# Mutating a minibinder against the lmo1549 MPN domain

The target is the MPN domain of the UPF0758 protein lmo1549 from Listeria monocytogenes serovar 1/2a.

Target sequence: VVRCPEDAVKLVMPELAFLFQEHFHCLFLNTKNQVIYRQTIFVGGLNASIVHPREVFRLALRKSAASIMCFHNHPSGDPTPSSEDLLVTKRLAEAGNIVGITLLDHIIIGKNKYISLKEKGYF

Starting binder sequence: SNYYYGNYEPGVYALILAEFLELGRQFRPLHREFDRLFDGQESVDDAIPDDDLTPEEREERRMLRRGLELLYQIMNLYYMMEEHEEYMRRNQ

Structure prediction before any mutation:
Amino acid sequence: VVRCPEDAVKLVMPELAFLFQEHFHCLFLNTKNQVIYRQTIFVGGLNASIVHPREVFRLALRKSAASIMCFHNHPSGDPTPSSEDLLVTKRLAEAGNIVGITLLDHIIIGKNKYISLKEKGYF
Amino acid sequence: SNYYYGNYEPGVYALILAEFLELGRQFRPLHREFDRLFDGQESVDDAIPDDDLTPEEREERRMLRRGLELLYQIMNLYYMMEEHEEYMRRNQ
């Protein structure tokens, strides 16, 4: 059960933290905040023209997910969000609110640290 | 004026917004009911013919297909509105 950013980070940090390319990874959760599915959606530099909310939410519907949580790693080790990270987050959050499949958080993974965009107030 | 990249006349934008809101109104109850009935359950393989499904599986497929149809329409309208808003910000 994912109750806070730290719970989710423990699940994904071992997989994402030391990758040499950016990976955009999503957790799909049921109404009880249990992770029912997870998938890397895209590998490569993150930008708004490549990350398509429609494809994320298509998966959410197929898995009967109530909410999503997304992650990406910065190979540099610095989890500071870029403007593109913020734009992708805005698009996913807005689309999620519209369709009722909430984006719970977007967490940027660096070297032994992370930034929760929700906790920082970006969305 | 009206380009596929988001520069819509105000009246055209208002129609896009109206349709977007109406589709959202249709989608949200469908998704809530789908989640209530099938929470976390993966849909049956699309390759299985309807005749080989149980009545429950057929209803799930019907609801999922309707939900995906609405989702794709909603997201297309959302992209159109977002492109228009971005155009307006760049050209303020």

All structures and outcomes described here are a model's predictions, and none has been checked by experiment.

1. What happens on changing leucine 68 to isoleucine, in the binder's second helix? Computed binding stays about level with the starting design, which remains the reference, meaning the best design so far. The side chain keeps its size and hydrophobic character while its branch moves nearer the backbone. The model cannot place either version on the target with confidence, so there are no reliable contacts to compare.

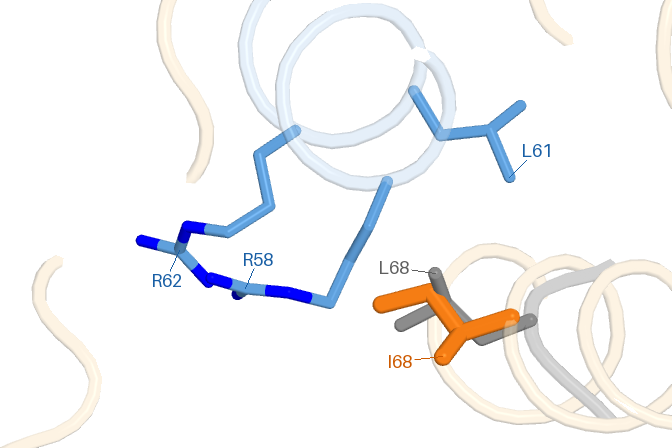
Leucine 68 to isoleucine, with the old side chain in gray, the new one in orange, and target residues Arg58, Leu61 and Arg62 in blue. These views use one predicted model apiece and draw its polar contacts as dashes; only those that persist from model to model count as bonds in the text.

2. How does the binder respond to changing aspartate 39 to isoleucine, in a loop? The mutant ranks lower and is set aside. A negative charge gives way to a branched hydrocarbon, but without a dependable pose for either design, the drop cannot be traced to a contact.

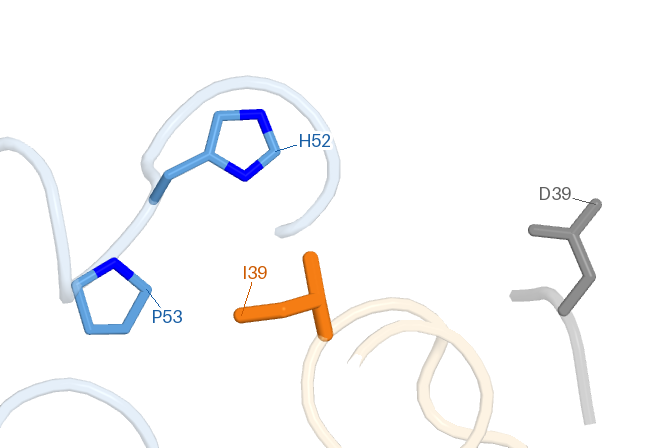
Aspartate 39 to isoleucine near target His52 and Pro53, with the old binder overlaid on the new pose.

3. What comes of combining glycine 40 to asparagine, glutamate 42 to aspartate, asparagine 76 to aspartate and glutamate 82 to aspartate? Predicted affinity is lower, and the reference stays. The first two mutations lie in a binder loop and the others in the second helix. The binding mode is still uncertain, and no single mutation can be blamed.

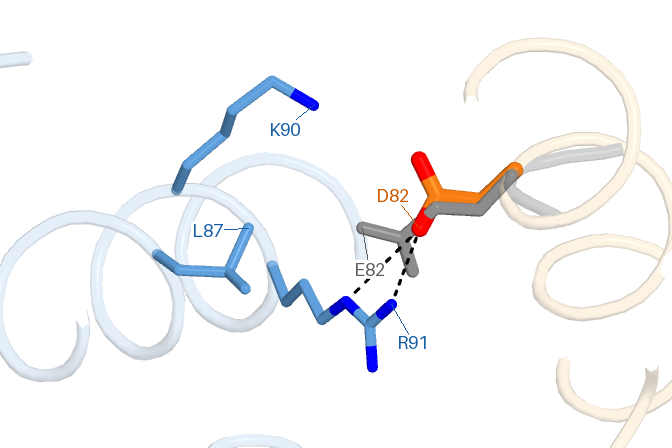
Glutamate 82 to aspartate, with target Leu87, Lys90 and Arg91.

4. What does changing leucine 64 to valine do in the binder's second helix? Computed binding goes down, so leucine stays. Valine is shorter and generally less suited to a helix. Either property might matter, though there is no trustworthy interface to check this against.

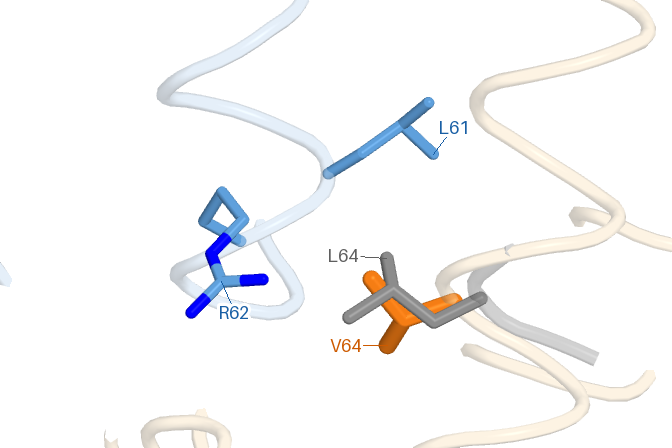
Leucine 64 to valine, beside target Leu61 and Arg62.

5. What about phenylalanine 20 to isoleucine, in the binder's first helix? Predicted affinity is essentially unchanged, and the reference holds. An aromatic ring becomes a smaller aliphatic group, and the binder's placement remains unresolved.

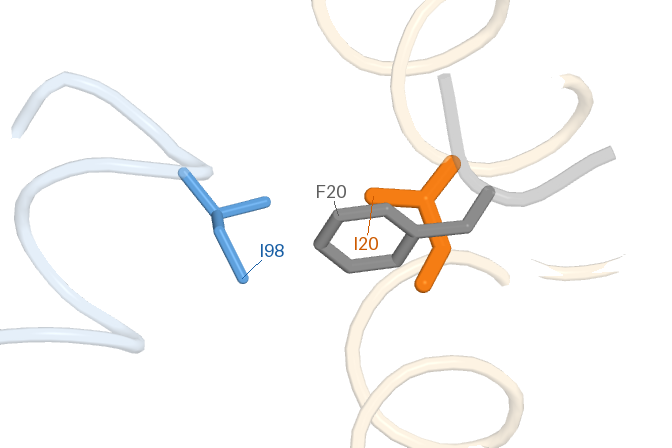
Phenylalanine 20 to isoleucine, beside target Ile98.

6. How does glycine 40 to leucine fare in the binder's loop? By the model, this mutant is less likely to bind, and it is dropped. Leucine adds bulk and forbids some backbone shapes open to glycine. That is only a possible cause, since neither design docks convincingly.

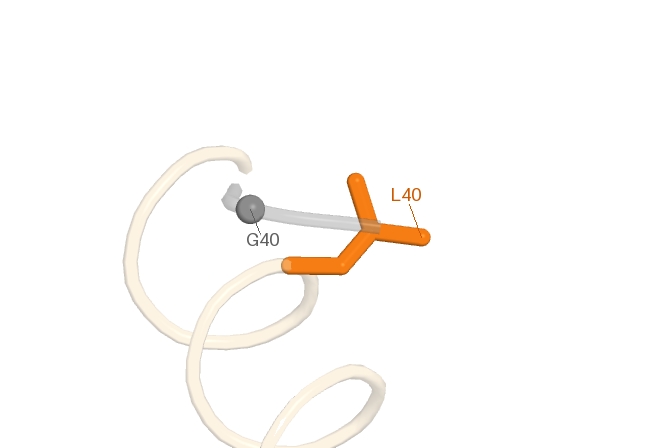
Glycine 40 to leucine, with the old binder overlaid on the new pose and no target residue near enough to draw.

7. What is the joint effect of phenylalanine 20 to leucine, arginine 28 to methionine, aspartate 46 to tyrosine and tyrosine 72 to glutamine? The mutant ranks lower, and none of these is kept. Binder positions 20 and 28 are in the first helix, 46 is in a loop and 72 is in the second helix. The modelled complexes are too uncertain to explain the result.

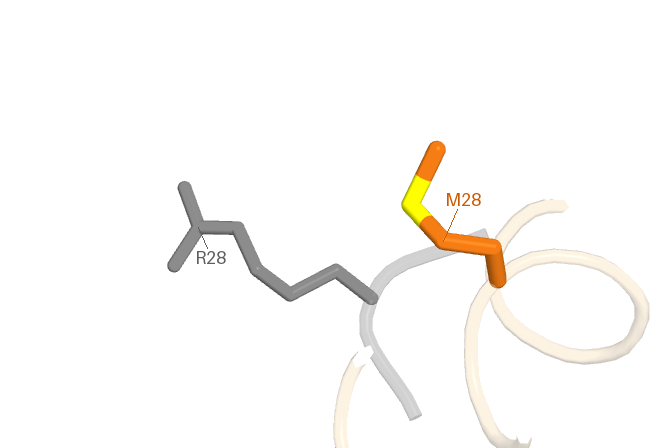
Arginine 28 to methionine, with the old binder superimposed on the new pose and no target residue within drawing range.

8. Where does a mutant with phenylalanine 20 to aspartate, histidine 31 to phenylalanine, glutamate 42 to asparagine and leucine 71 to methionine land? Its computed binding goes down, leaving the starting design as the reference. The mutations span the binder's first helix (20 and 31), a loop (42) and the second helix (71). Again, no reliable contacts are available to account for the loss.

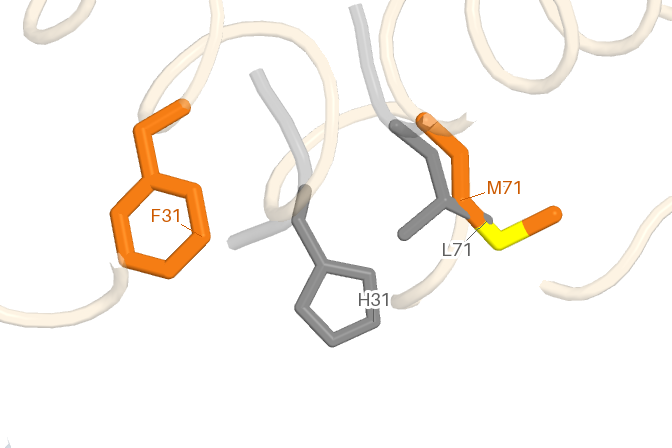
Leucine 71 to methionine and histidine 31 to phenylalanine, with the old binder overlaid on the new pose and no target residue close enough to show.

9. What follows from changing tyrosine 72 to aspartate, in the binder's second helix? Predicted affinity is far higher, and this mutant becomes the reference. With Tyr72 the binder has no well-defined place on the target. With Asp72 it has one, and the new carboxylate forms salt bridges with the target's helical residues Arg54 and Arg58. A compact negative group facing these positive side chains plausibly fixes the binder's position. Neutral glutamine brings no such gain in mutant 7, although the accompanying mutations blur that comparison.

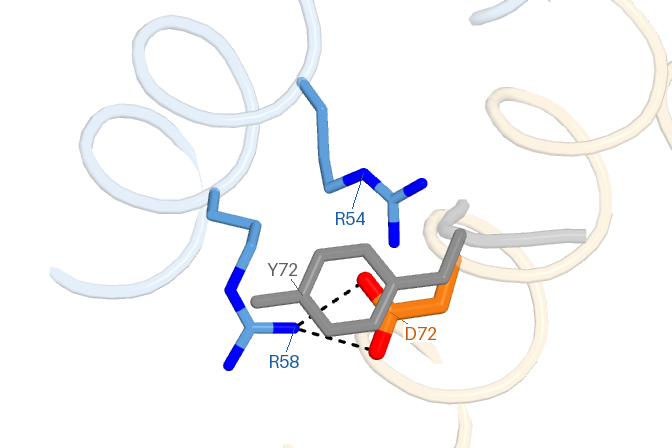
Tyrosine 72 to aspartate, with target Arg54 and Arg58.

10. With Asp72 in place, what does arginine 28 to tyrosine do in the binder's first helix? The mutant ranks lower, so arginine stays. Arg28 hydrogen bonds to the backbone of target Asn97 and Ile98 and rests against Ile98. Tyr28 keeps the Ile98 contacts and adds packing on target Val99, but loses the bond to Asn97. Elsewhere, binder Leu68 and Leu71 gain packing, while binder Phe27 leaves target Leu61 and binder His31 loses its bond to the target's Ala65 backbone. Flexible arginine may suit this stretch of backbone better than a rigid ring does.

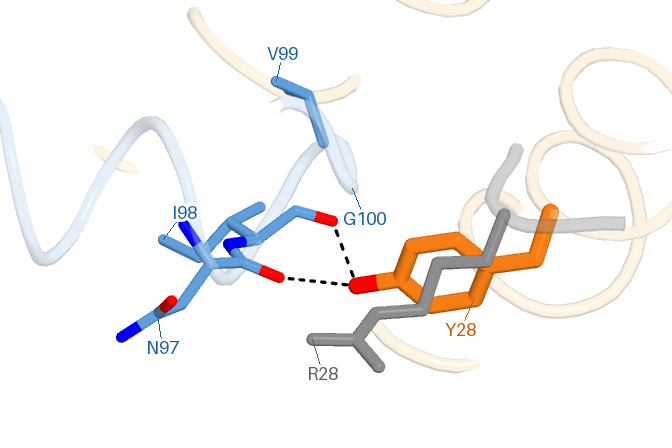
Arginine 28 to tyrosine, with target Asn97, Ile98, Val99 and Gly100.

11. How does phenylalanine 27 to isoleucine play out in the same helix? Computed binding goes down sharply, and the mutation is discarded. In the reference, binder Phe27 lies against target Leu61 and Val99, whereas with Ile27 the model no longer settles on a binding mode. Being hydrophobic seems insufficient here: the ring's reach and flat face are probably needed to span those target side chains.

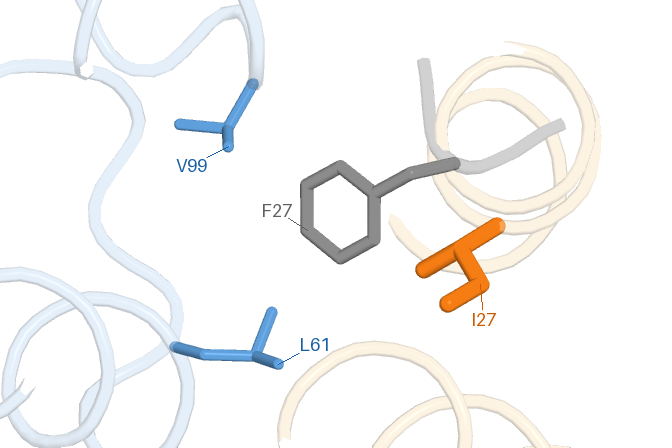
Phenylalanine 27 to isoleucine near target Leu61 and Val99, with the mutant overlaid on the earlier design's pose.

12. What is the effect of aspartate 35 to methionine, also in the first helix? The model finds this mutant far more likely to bind, and it becomes the reference, carrying Met35 and Asp72. Binder Asp35 packs only on target Ala66, while Met35 lies along Ser64, Ala65 and Ala66. Binder Phe27, Leu71 and Met75 also gain packing on target Ile101, Leu61 and Phe57, respectively, though binder Phe34 loses touch with target Ser64. A long, uncharged side chain probably covers these small residues better than a carboxylate, which is costly to remove from water, and may help both helices seat more closely.

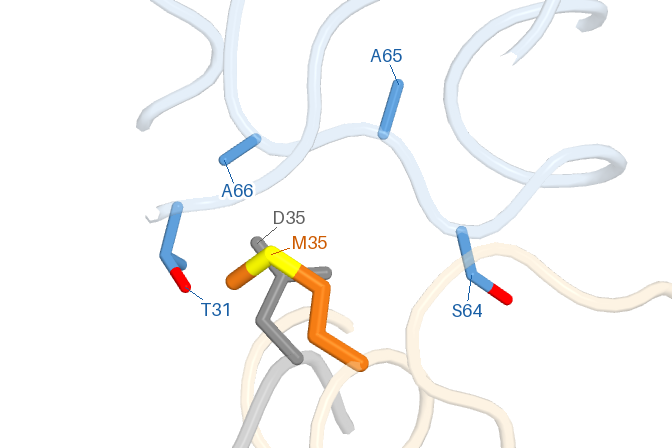
Aspartate 35 to methionine, with target Thr31, Ser64, Ala65 and Ala66.

13. What happens with asparagine 76 to aspartate, in the binder's second helix? Predicted affinity is far lower, and the reference stands. The hydrogen bond from Asn76 to target Arg54 becomes a salt bridge, which does not itself explain the fall. Other contacts shift too: binder Asp39 gains hydrogen bonds to target Thr31, and binder Phe34 trades target Leu61 for Ser64. Binder Met75 and Tyr79 lose their packing on target Phe57 and Arg91, respectively. In this setting, the lost packing may outweigh the new polar contacts.

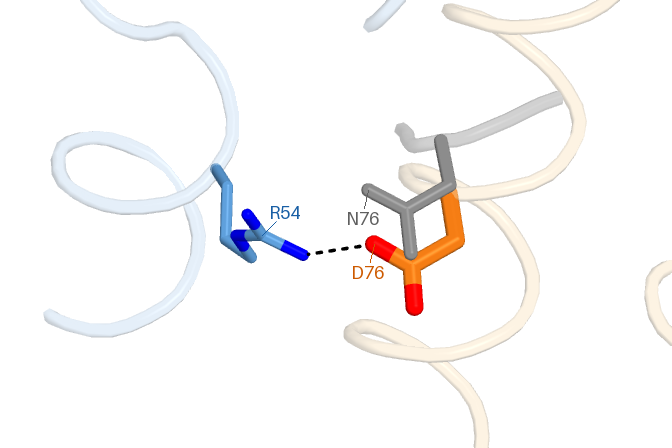
Asparagine 76 to aspartate, with target Arg54.

14. How does the binder's first helix take glycine 24 to leucine? Computed binding goes down, so the reference is unchanged. Gly24 only grazes target Ile98, and Leu24 does no more despite its size. Nearby, binder Arg28 gains a bond to the target's Asn97 backbone, and binder His31 and Leu68 gain packing. However, binder Phe27, Arg28 and Met35 lose contact with target Ile101, Gly100 and Ser64, respectively. Here the added bulk appears to shift its neighbors without making a firm contact itself.

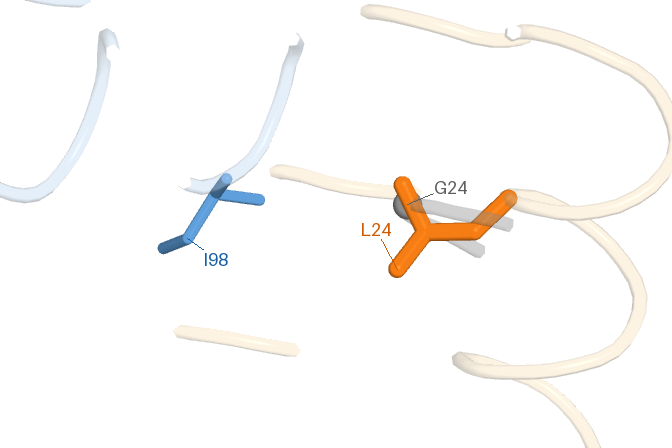
Glycine 24 to leucine, beside target Ile98.

15. What results from combining glycine 24 to leucine, glutamate 60 to histidine, asparagine 76 to aspartate and tyrosine 78 to leucine? The mutant ranks higher, and all four mutations enter the reference. In the binder's first helix, Leu24 now packs against target Ile98, which glycine only brushes. In the second, His60 lightly touches target Ser64 where Glu60 has no lasting partner, and Asp76 turns the hydrogen bond with target Arg54 into a salt bridge. Binder Tyr78 packs on target Arg91 and Glu94 and hydrogen bonds to the latter, whereas Leu78 sits on the nonpolar Ala95 and Ile98. Binder Phe34 and Asp39 gain contacts, while Phe27, Arg28 and His31 give some up. Leu24 and Asp76 each lower predicted affinity alone, so their company matters. Perhaps the two leucines cooperate around target Ile98, but no mutant isolates Leu78 or His60, and the credit belongs to the set.

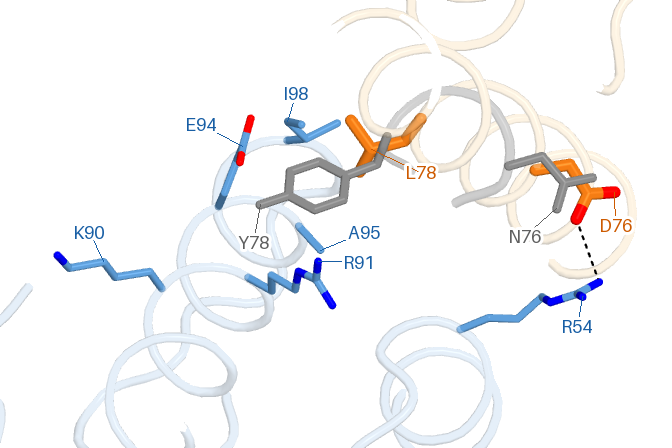
Tyrosine 78 to leucine and asparagine 76 to aspartate, with target residues including Arg54, Arg91, Glu94, Ala95 and Ile98.

16. What do glutamine 41 to tyrosine, glycine 67 to leucine, leucine 71 to asparagine and histidine 84 to phenylalanine do together? Predicted affinity is about the same, and the reference is retained. Binder loop residue 41 bonds to target Ser64 through its backbone with either side chain. In the second helix, Leu67 packs on target Leu61, which glycine scarcely reaches, and position 84 makes no steady contact either way. Binder Leu71 lies against target Phe57, Arg58, Leu61 and Val99; Asn71 keeps only Leu61 and adds a hydrogen bond to the target's Arg54 backbone. Binder His31 and His60 gain hydrogen bonds, while binder Glu42 loses its salt bridge with target Lys63. The gains and losses may simply cancel.

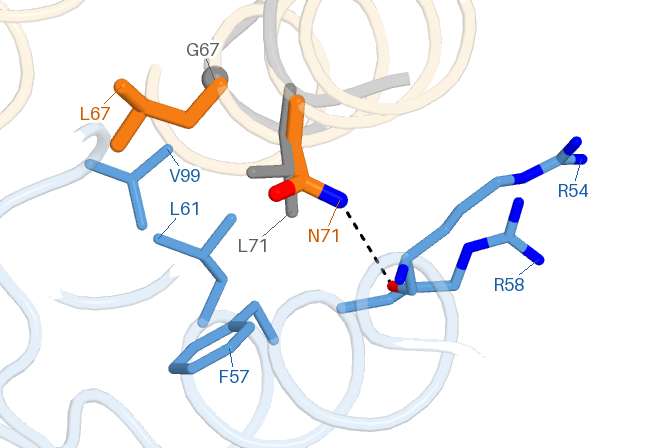
Leucine 71 to asparagine and glycine 67 to leucine, with target Arg54, Phe57, Arg58, Leu61 and Val99.

The best design overall is mutant 15, which ranks far higher than the start and has a confidently predicted interface. It differs from the start in carrying Leu24, Met35, His60, Asp72, Asp76 and Leu78.

Final binder sequence: SNYYYGNYEPGVYALILAEFLELLRQFRPLHREFMRLFDGQESVDDAIPDDDLTPEEREHRRMLRRGLELLDQIMDLLYMMEEHEEYMRRNQ

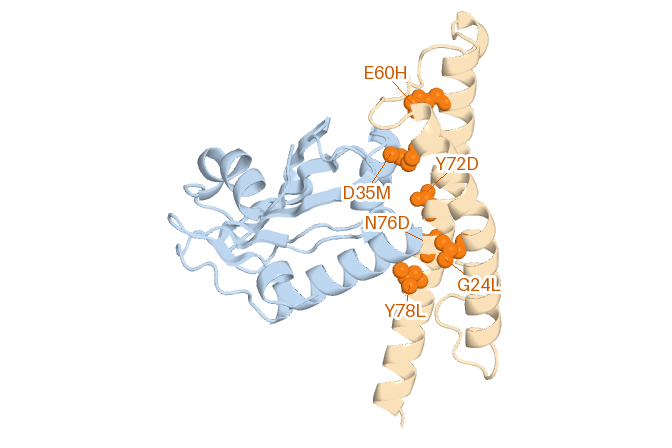
The whole final complex, with the target in pale blue, the binder in pale orange and the side chains that differ from the start as orange spheres.

What does this target want from a binder? The predictions favor a broad hydrophobic face with well-placed negative charges beside it. The clearest single gains come from aspartate at binder position 72, facing the target's arginines, and methionine at 35, covering target Ser64 to Ala66. In the final model, binder Asp72 pairs with target Arg58, and binder Asp76 with target Arg54.

The hydrophobic face uses an aromatic ring at binder position 27, together with Leu64, Leu68, Leu71 and Met75, to cover the region around target Phe57, Leu61 and Val99. Binder Phe20, Leu24 and Leu78 gather around target Ile98, whose backbone takes a hydrogen bond from binder Arg28. The binder's loop supplies polar contacts: Asp39 with target Thr31, the backbone of Gly40 and Gln41 with target Ser64, and Glu42 with target Lys63.

On the binder, the predictions disfavor isoleucine at 27, tyrosine at 28 or 72, and aspartate at 35. They also disfavor adding Leu24 or Asp76 alone, although both belong to the best combination. A new salt bridge or a larger side chain is best judged together with the packing that changes around it.